Side-chain chemistry at a minibinder's interface with molybdopterin adenylyltransferase

How does a small protein hold on to a surface that mixes acidic loops, small nonpolar side chains on a helix, and the edge of a beta sheet? Carboxylates and backbone groups need polar partners when they lose their water, while nonpolar patches need a close fit. This site on molybdopterin adenylyltransferase poses both problems.

The target sequence is MRTAVLTISTSLAAGQGDDASGPLLAQLATDAGCTVELAEVVTDATAAIAARLRDLVADDFAVILTTGGTGFTPDDHTPEATRAIIERDAPGIAEALRAEGLKHKPHAMLTRGVAGLAGRTLIVNFPGSPKALNETFGVLAAVLPHAVGSLRQDHGRRSTGH

The 91-residue minibinder starts as MTVRKRDFRDDERVVVTALHWQDDELVGLRFAMTAAEARDVDRIKREVAAELGVPPSEVLPPSFRKEDPDGPVEPREYVRVGPDLTSRRRR

Modelled complex:
């Protein structure tokens, strides 16, 4: 499963600090059977996020994972950018991630993260904190191969009757 | 193909953050290189691993950002990133 990881942070994009969430999310995805081909930092600007998502969808990535920009601050735009790209919602994924986060802290309900399908690509928003990634990723990992397999029908051609 | 040609000219610079687990912390290196150089992720992992004294398989997939062409050249630095991650790294 060709996978991209995007860290959404204007401060990190400007060189203010170092990205731990991107590498961690890439590790978690790799352990779940993803082939992480890129991990990069993108600014919070809605247009920048949407343009990058659109480019990766056009490049036939199976999975795009984002971290950051899902809260209530005025600069948090990741869900809006993601919705601009999504053709079909996958609300059960976002609900399961929030439910898992709620086992740890009630503030987990404050994430505005979404999940959805764009062509042959699954896009999933995660919170920005490394702690939240460790706490919630396992929910997605459990279903990720099946979800991508269904979305792409990548079991090979069935012309042989297998 | 982590730093695509359609997104970056060959001579455009990117900042690389390459980390591995040391105990319960993520630590590693931050440095700049050209986009052309950054496309060889396996080489990045091997070179970072050699400098840190770890196997290349311990280096996580690197993260990239554009370097400000008008800013100072990003120095090569040893870094510790994020708060202490208290969850076990079972995977």
């Amino acid at each position: 499963m060709r996978t991209a990881v995007l860290t959404i942070s204007t401060s990190l994009a400007a060189g203010q600090g170092d990205d731990a969430s991107g590498p961690l999310l890439a590790q978690l995805a790799t352990d779940a059977g993803c082939t992480v081909e890129l991990a990069e930092v993108v600014t919070d600007a809605t247009a920048a996020i949407a343009a990058r998502l659109r480019d990766l969808v056009a490049d036939d990535f199976a999975v795009i994972l984002t971290t950051g920009g899902t809260g209530f601050t005025p600069d948090d735009h990741t869900p809006e950018a993601t919705r601009a790209i999504i053709e079909r919602d996958a609300p059960g994924i976002a609900e399961a991630l929030r439910a898992e986060g709620l086992k740890h802290k009630p503030h987990a309900m404050l994430t505005r993260g979404v999940a959805g399908l764009a062509g042959r690509t699954l896009i999933v928003n995660f919170p920005g904190s490394p702690k939240a990634l460790n706490e919630t990723f396992g929910v997605l990992a459990a279903v990720l191969p099946h979800a991508v397999g269904s979305l792409r029908q990548d079991h090979g051609r069935r012309s042989t009757g297998h | 193909m982590t730093v695509r040609k359609r997104d970056f000219r060959d001579d455009e610079r990117v900042v690389v953050t390459a980390l591995h687990w040391q105990d319960d912390e993520l630590v590693g290196l931050r440095f700049a290189m050209t986009a052309a150089e950054a496309r060889d992720v396996d080489r990045i992992k091997r070179e970072v691993a050699a400098e840190l004294g770890v196997p290349p398989s311990e280096v996580l997939p690197p993260s990239f950002r554009k370097e400000d062409p008008d800013g100072p050249v990003e120095p090569r630095e040893y870094v510790r990133v994020g708060p202490d991650l208290t969850s076990r790294r079972r995977r």

The structures here are computed, and each change in binding reflects a prediction about that variant's interface, with nothing measured. Every candidate is made from the working design, the best so far, and replaces it only by doing better.

In the binder's fourth strand, F64 makes backbone hydrogen bonds with the backbone of target A39 and V41. Does F64M reduce the binder's affinity for the target? Yes, predicted affinity falls sharply, and F64 stays. The methionine variant cannot be placed reliably on the target, so its contacts are unknown. Since methionine offers the same backbone groups, the ring may help hold the strand in position for pairing.

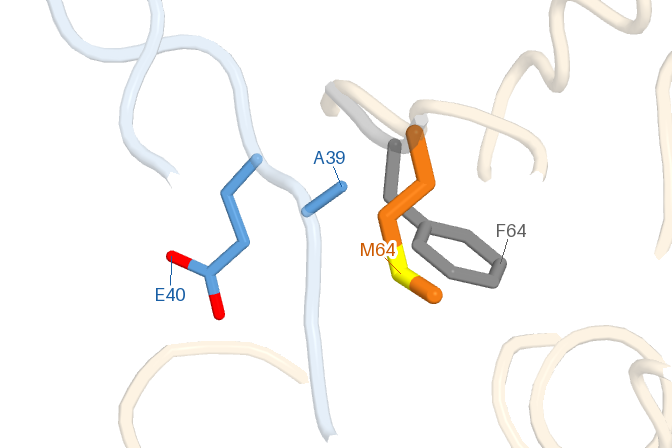
F64M near target A39 and E40, with the old side chain gray, the new one orange and target residues blue. Dashes in these pictures mark polar contacts in a single prediction; the text goes by what most predictions agree on, which may be fewer bonds.

W21, in the binder's first strand, only grazes target L24. After W21R, does the binder bind more or less avidly? More avidly, the prediction suggests, and W21R enters the working design. Arginine brushes target L24 and N134, while binder R30 and V81 lose their packing against target D18. These light contacts explain little, but a largely exposed position may suit a charged side chain better than a bulky ring.

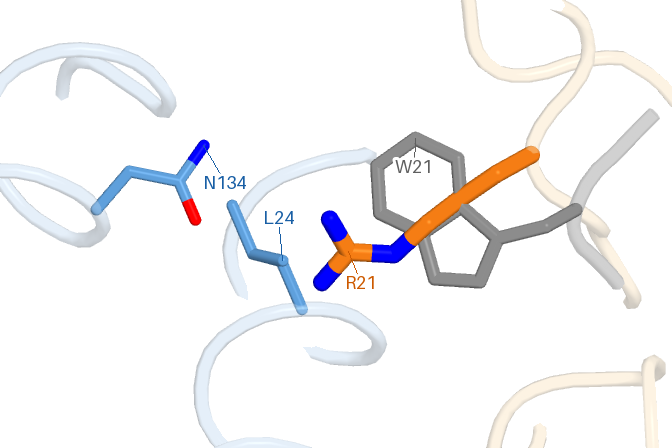
W21R beside target L24 and N134.

Binder loop residue L60 rests against P23 and Q27 on a target helix. Is the L60A variant a poorer binder than the working design? Yes, it is predicted to be far poorer, so leucine remains. Alanine reaches the same residues. Elsewhere, binder R65 leaves target A13, and contacts form that include a salt bridge from binder R6 to target D55. Probably the methyl group covers too little of the helix for those gains to compensate.

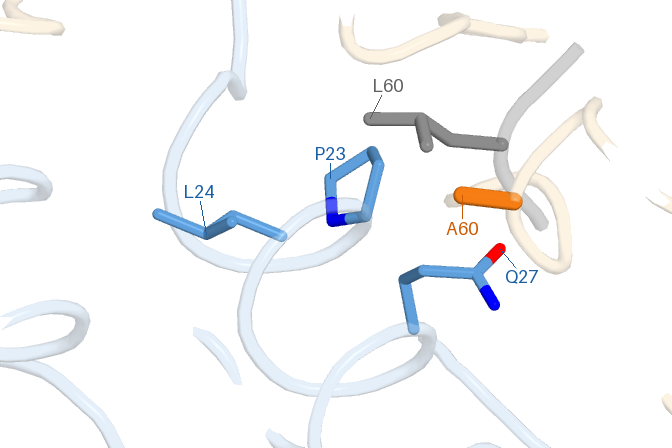
L60A with target P23, L24 and Q27.

S63, in the binder's fourth strand, hydrogen-bonds to target D19 and sits against both D19 and P23. How does the S63A variant bind compared with the working design? It is computed to bind much more weakly and is set aside. No dependable bound arrangement emerges. Alanine lacks the hydroxyl that partners the aspartate, which is a plausible cause.

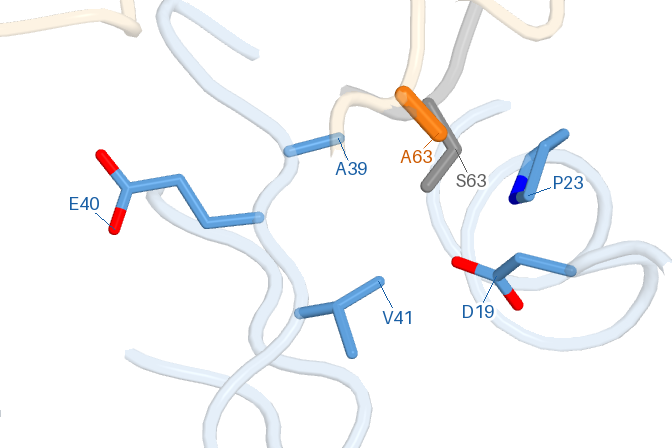
S63A among target D19, P23, A39, E40 and V41.

L26, in the binder's second strand, leans on target A20. Does L26I impair binding? Yes, modelled binding is severely impaired, and L26 is kept. The complex is too uncertain for its contacts to be read. Isoleucine matches leucine in size but branches nearer the backbone, so shape may matter here beyond nonpolar character.

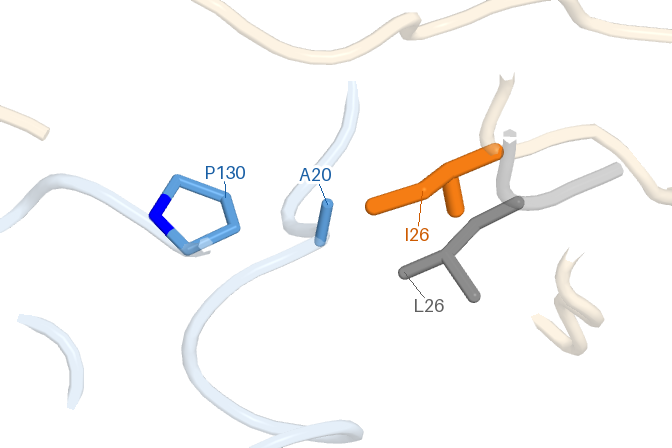
L26I near target A20 and P130.

Binder R21 lightly touches target L24 and N134. Would R21T count as an affinity-maturing substitution? No, predicted affinity stays about flat, and the working design keeps arginine. Threonine makes no lasting contact with the target, which suggests that arginine's glancing contacts contribute little and that another polar residue can serve.

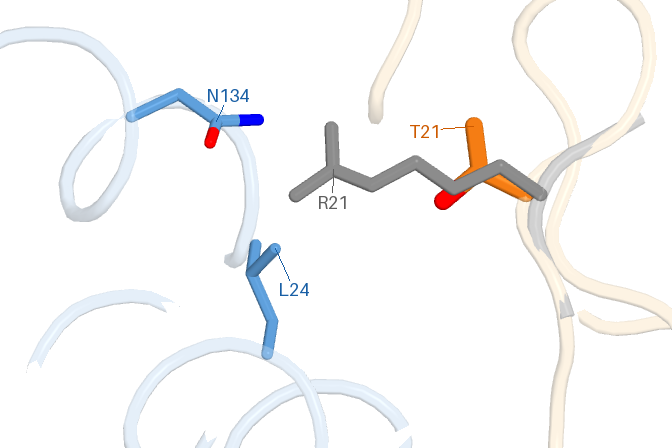
R21T alongside target L24 and N134.

Does R21H, which puts an imidazole ring where binder R21 skims target L24 and N134, reduce affinity? Yes, it reduces computed affinity, and arginine stays. Histidine just reaches target L24, and binder R30 regains its packing against target D18. The contacts give no clear cause, although both histidine and tryptophan trail arginine, hinting that rings suit this position poorly.

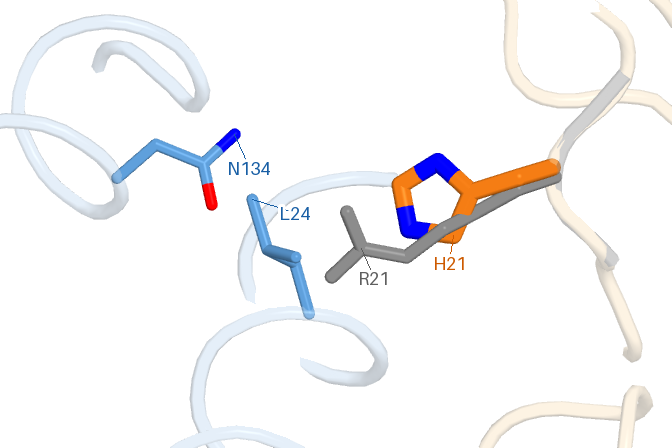
R21H alongside target L24 and N134.

P61, in a binder loop, lies against target A26 and Q27. After P61F, does the binder bind more or less avidly? More avidly, by the prediction, and P61F is carried forward. The ring keeps target A26, gives up Q27 and spreads across V36, E37, L38 and A39. Binder T17 and R30 also settle against target D18. Covering the surface between helix and strand probably outweighs the loss of binder T2's backbone pairing with target E37 and binder L19's contact with target A20.

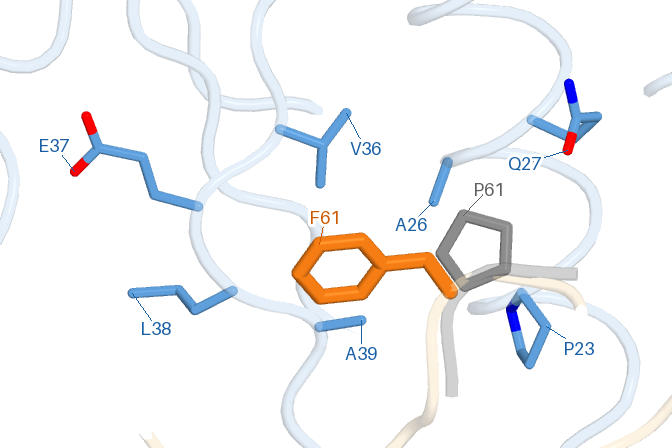
P61F with target P23, A26, Q27 and V36 through A39.

R65, in the binder's fourth strand, lies along target A13, G15 and V41. Is the R65Q variant a poorer binder than the working design? Yes, a far poorer one in the model, so R65 remains. Glutamine hydrogen-bonds to the backbone of target L12 and G17 and touches L12 and V41. However, the binder shifts, and its R6, T17 and L26 part from target D59, D18 and A20, respectively. The new hydrogen bonds seem to come at the expense of the wider fit.

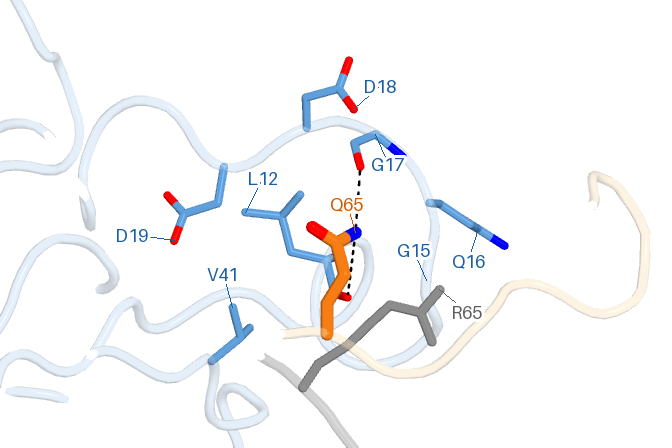
R65Q with target L12, G15 through D19, and V41.

Binder loop residue R4 has no persistent target contact in the working design. How does the R4T variant bind by comparison? It is expected to bind about as well, and is not adopted. Threonine also finds no steady partner. The salt bridge from binder R6 to target D59 disappears, suggesting that this ion pair is dispensable.

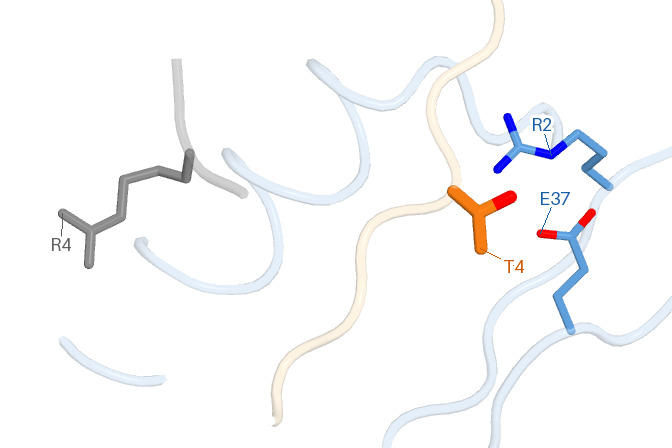
R4T near target R2 and E37, with the old binder laid onto the new pose.

With phenylalanine now at binder position 61, nearby S63 still hydrogen-bonds to target D19 and contacts D19 and P23. Does S63A impair binding in this setting? Yes, predicted binding is badly impaired, and serine stays. Alanine still nestles against both target residues, but the hydrogen bond is gone. Binder R6 also loses its salt bridge to target D59, a loss tolerated with R4T, so the missing hydroxyl is the likelier cause.

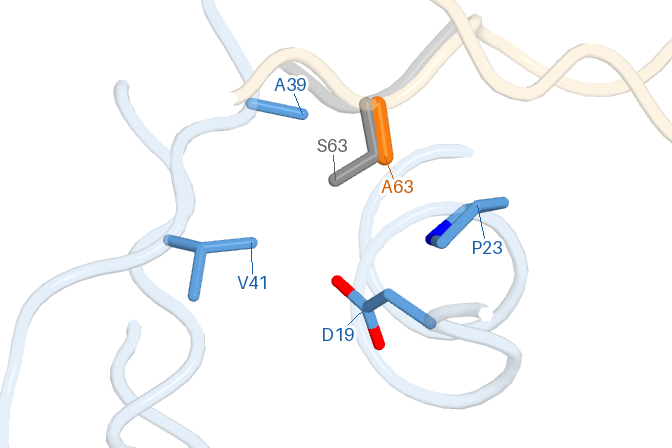
S63A among target D19, P23, A39 and V41.

S87 sits in a loop near the binder's C terminus, without a regular partner on the target. Would S87D count as an affinity-maturing substitution? Yes, computed affinity improves, and S87D joins the working design. The aspartate makes no steady contact either. Binder L19 gains target A20 and binder V81 gains target D18, while binder T17 and V79 leave D18 and binder R65 leaves target G15. These exchanges do not clearly explain the gain; an indirect effect of negative charge in the arginine-rich tail is possible.

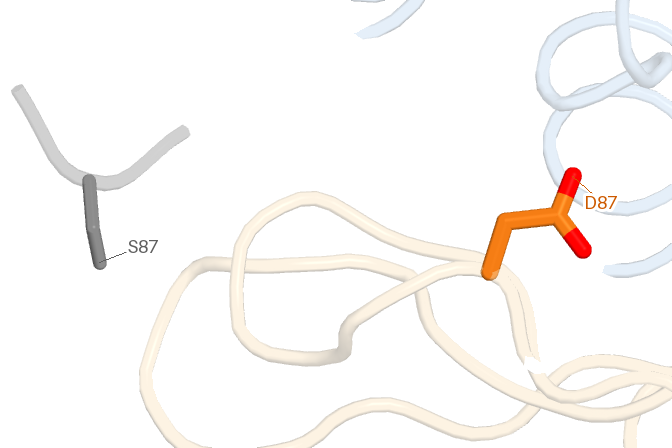
S87D, with the old binder laid onto the new pose and no target residue close enough to draw.

L19, in the binder's first strand, covers target A20 and P23. Does L19A reduce affinity? Yes, predicted affinity drops, and leucine is retained. Alanine loses steady contact and the binder moves, bringing its F64, R65 and V81 against target E40, G15 and A20, respectively. Such small target side chains probably need a partner with leucine's reach.

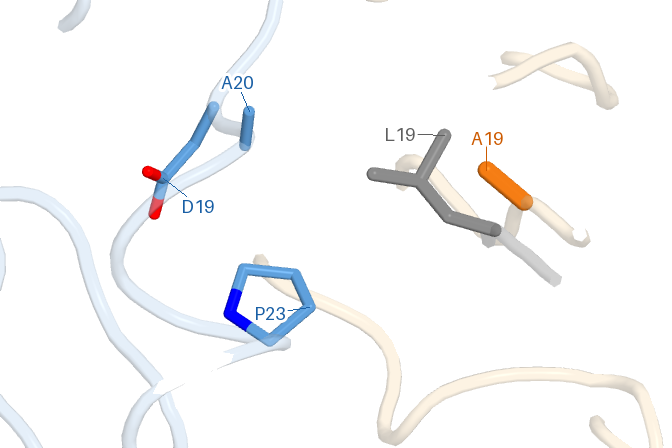
L19A beside target D19, A20 and P23.

Binder R21 now makes only a glancing contact with target L24. After R21V, does the binder bind more or less avidly? Much less avidly, the model suggests, and arginine stays. Valine has no stable target contact, and binder R6 loses its salt bridge to target D59. Neither explains so large a drop. Similarly shaped threonine is tolerated in an earlier working design, so polarity may be what matters.

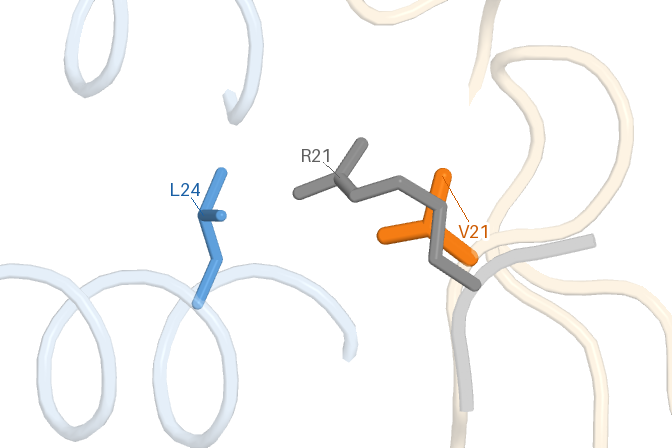
R21V next to target L24.

Binder F61 spans target V36, E37, L38 and A39. Is the F61L variant a poorer binder than the working design? Yes, it is predicted to be much poorer, and phenylalanine remains. Leucine reaches only target V36, and a new hydrogen bond from binder R65 to the backbone of target L12 does not make up the difference. This patch seems to need the breadth of a flat ring.

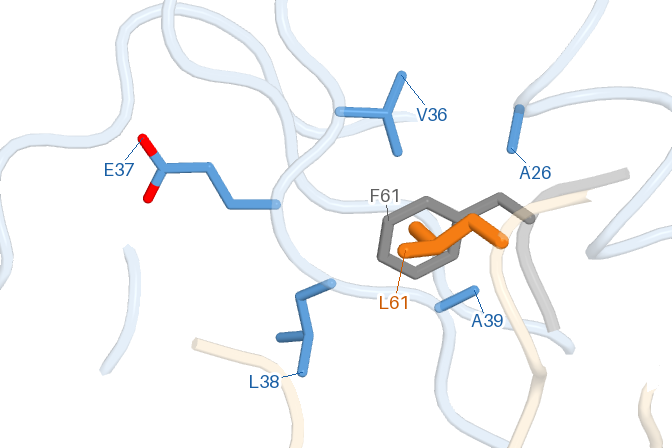
F61L with target A26 and V36 through A39.

R30, in the binder's third strand, rests against target D18 and forms a salt bridge with it. How does the R30Y variant bind compared with the working design? It is computed to bind far more weakly, so R30 is kept. Tyrosine only skims target D18, and binder V81 loses contact there too, although binder R65 gains a hydrogen bond to the backbone of target L12. A neutral ring presumably cannot replace the positive charge beside this carboxylate.

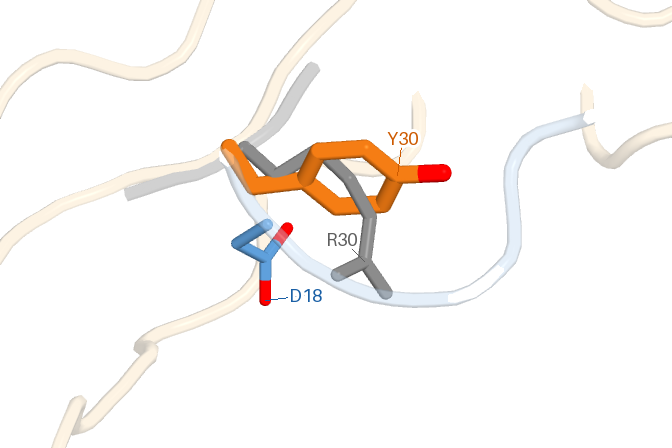
R30Y next to target D18.

Does F61R, which puts a long, charged side chain where the binder's ring covers target V36 through A39, impair binding? Yes, modelled binding is greatly impaired, and the candidate is dropped. Arginine contacts target A26, V36 and E37 and hydrogen-bonds to the backbone of V36 and E37, but leaves L38 and A39. Like proline and leucine, it misses part of the ring's footprint, and stripping water from its charge may add a cost.

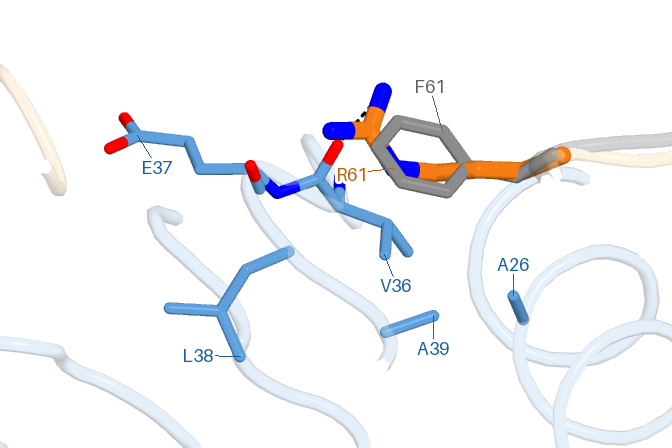
F61R with target A26 and V36 through A39.

Which design comes out best overall? It carries W21R+P61F+S87D, has a confidently modelled interface, and is predicted to bind far better than the starting design.

Its sequence is MTVRKRDFRDDERVVVTALHRQDDELVGLRFAMTAAEARDVDRIKREVAAELGVPPSEVLFPSFRKEDPDGPVEPREYVRVGPDLTDRRRR

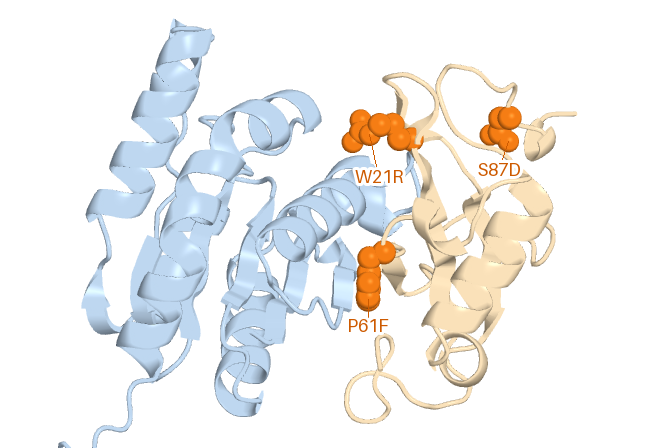
The whole final complex, with the target pale blue, the binder pale orange and side chains that differ from the start as orange spheres.

What does this target want from a binder? The predictions favor an interface built around binder positions 60 to 65. They prefer leucine at 60 against target P23 and Q27, and a broad aromatic ring at 61 across target V36 through A39. Serine at 63 supplies a hydroxyl for target D19, phenylalanine at 64 pairs through its backbone with target A39 and V41, and arginine at 65 lies along target A13 and V41.

Around that stretch, they favor a positive charge at binder position 30 for target D18 and leucine at 19 for target A20 and P23. Leucine is also preferred to isoleucine at binder position 26, although it makes no steady contact in the final complex. For less certain reasons, binder position 21 does best with a polar, nonaromatic side chain, and 87 does better with aspartate than with serine.

The predictions argue against trimming the binder's contact leucines, removing the hydroxyl or charge that meets the target's aspartates, or giving up the rings at binder positions 61 and 64. New hydrogen bonds bring no predicted benefit here when existing packing is lost along with them.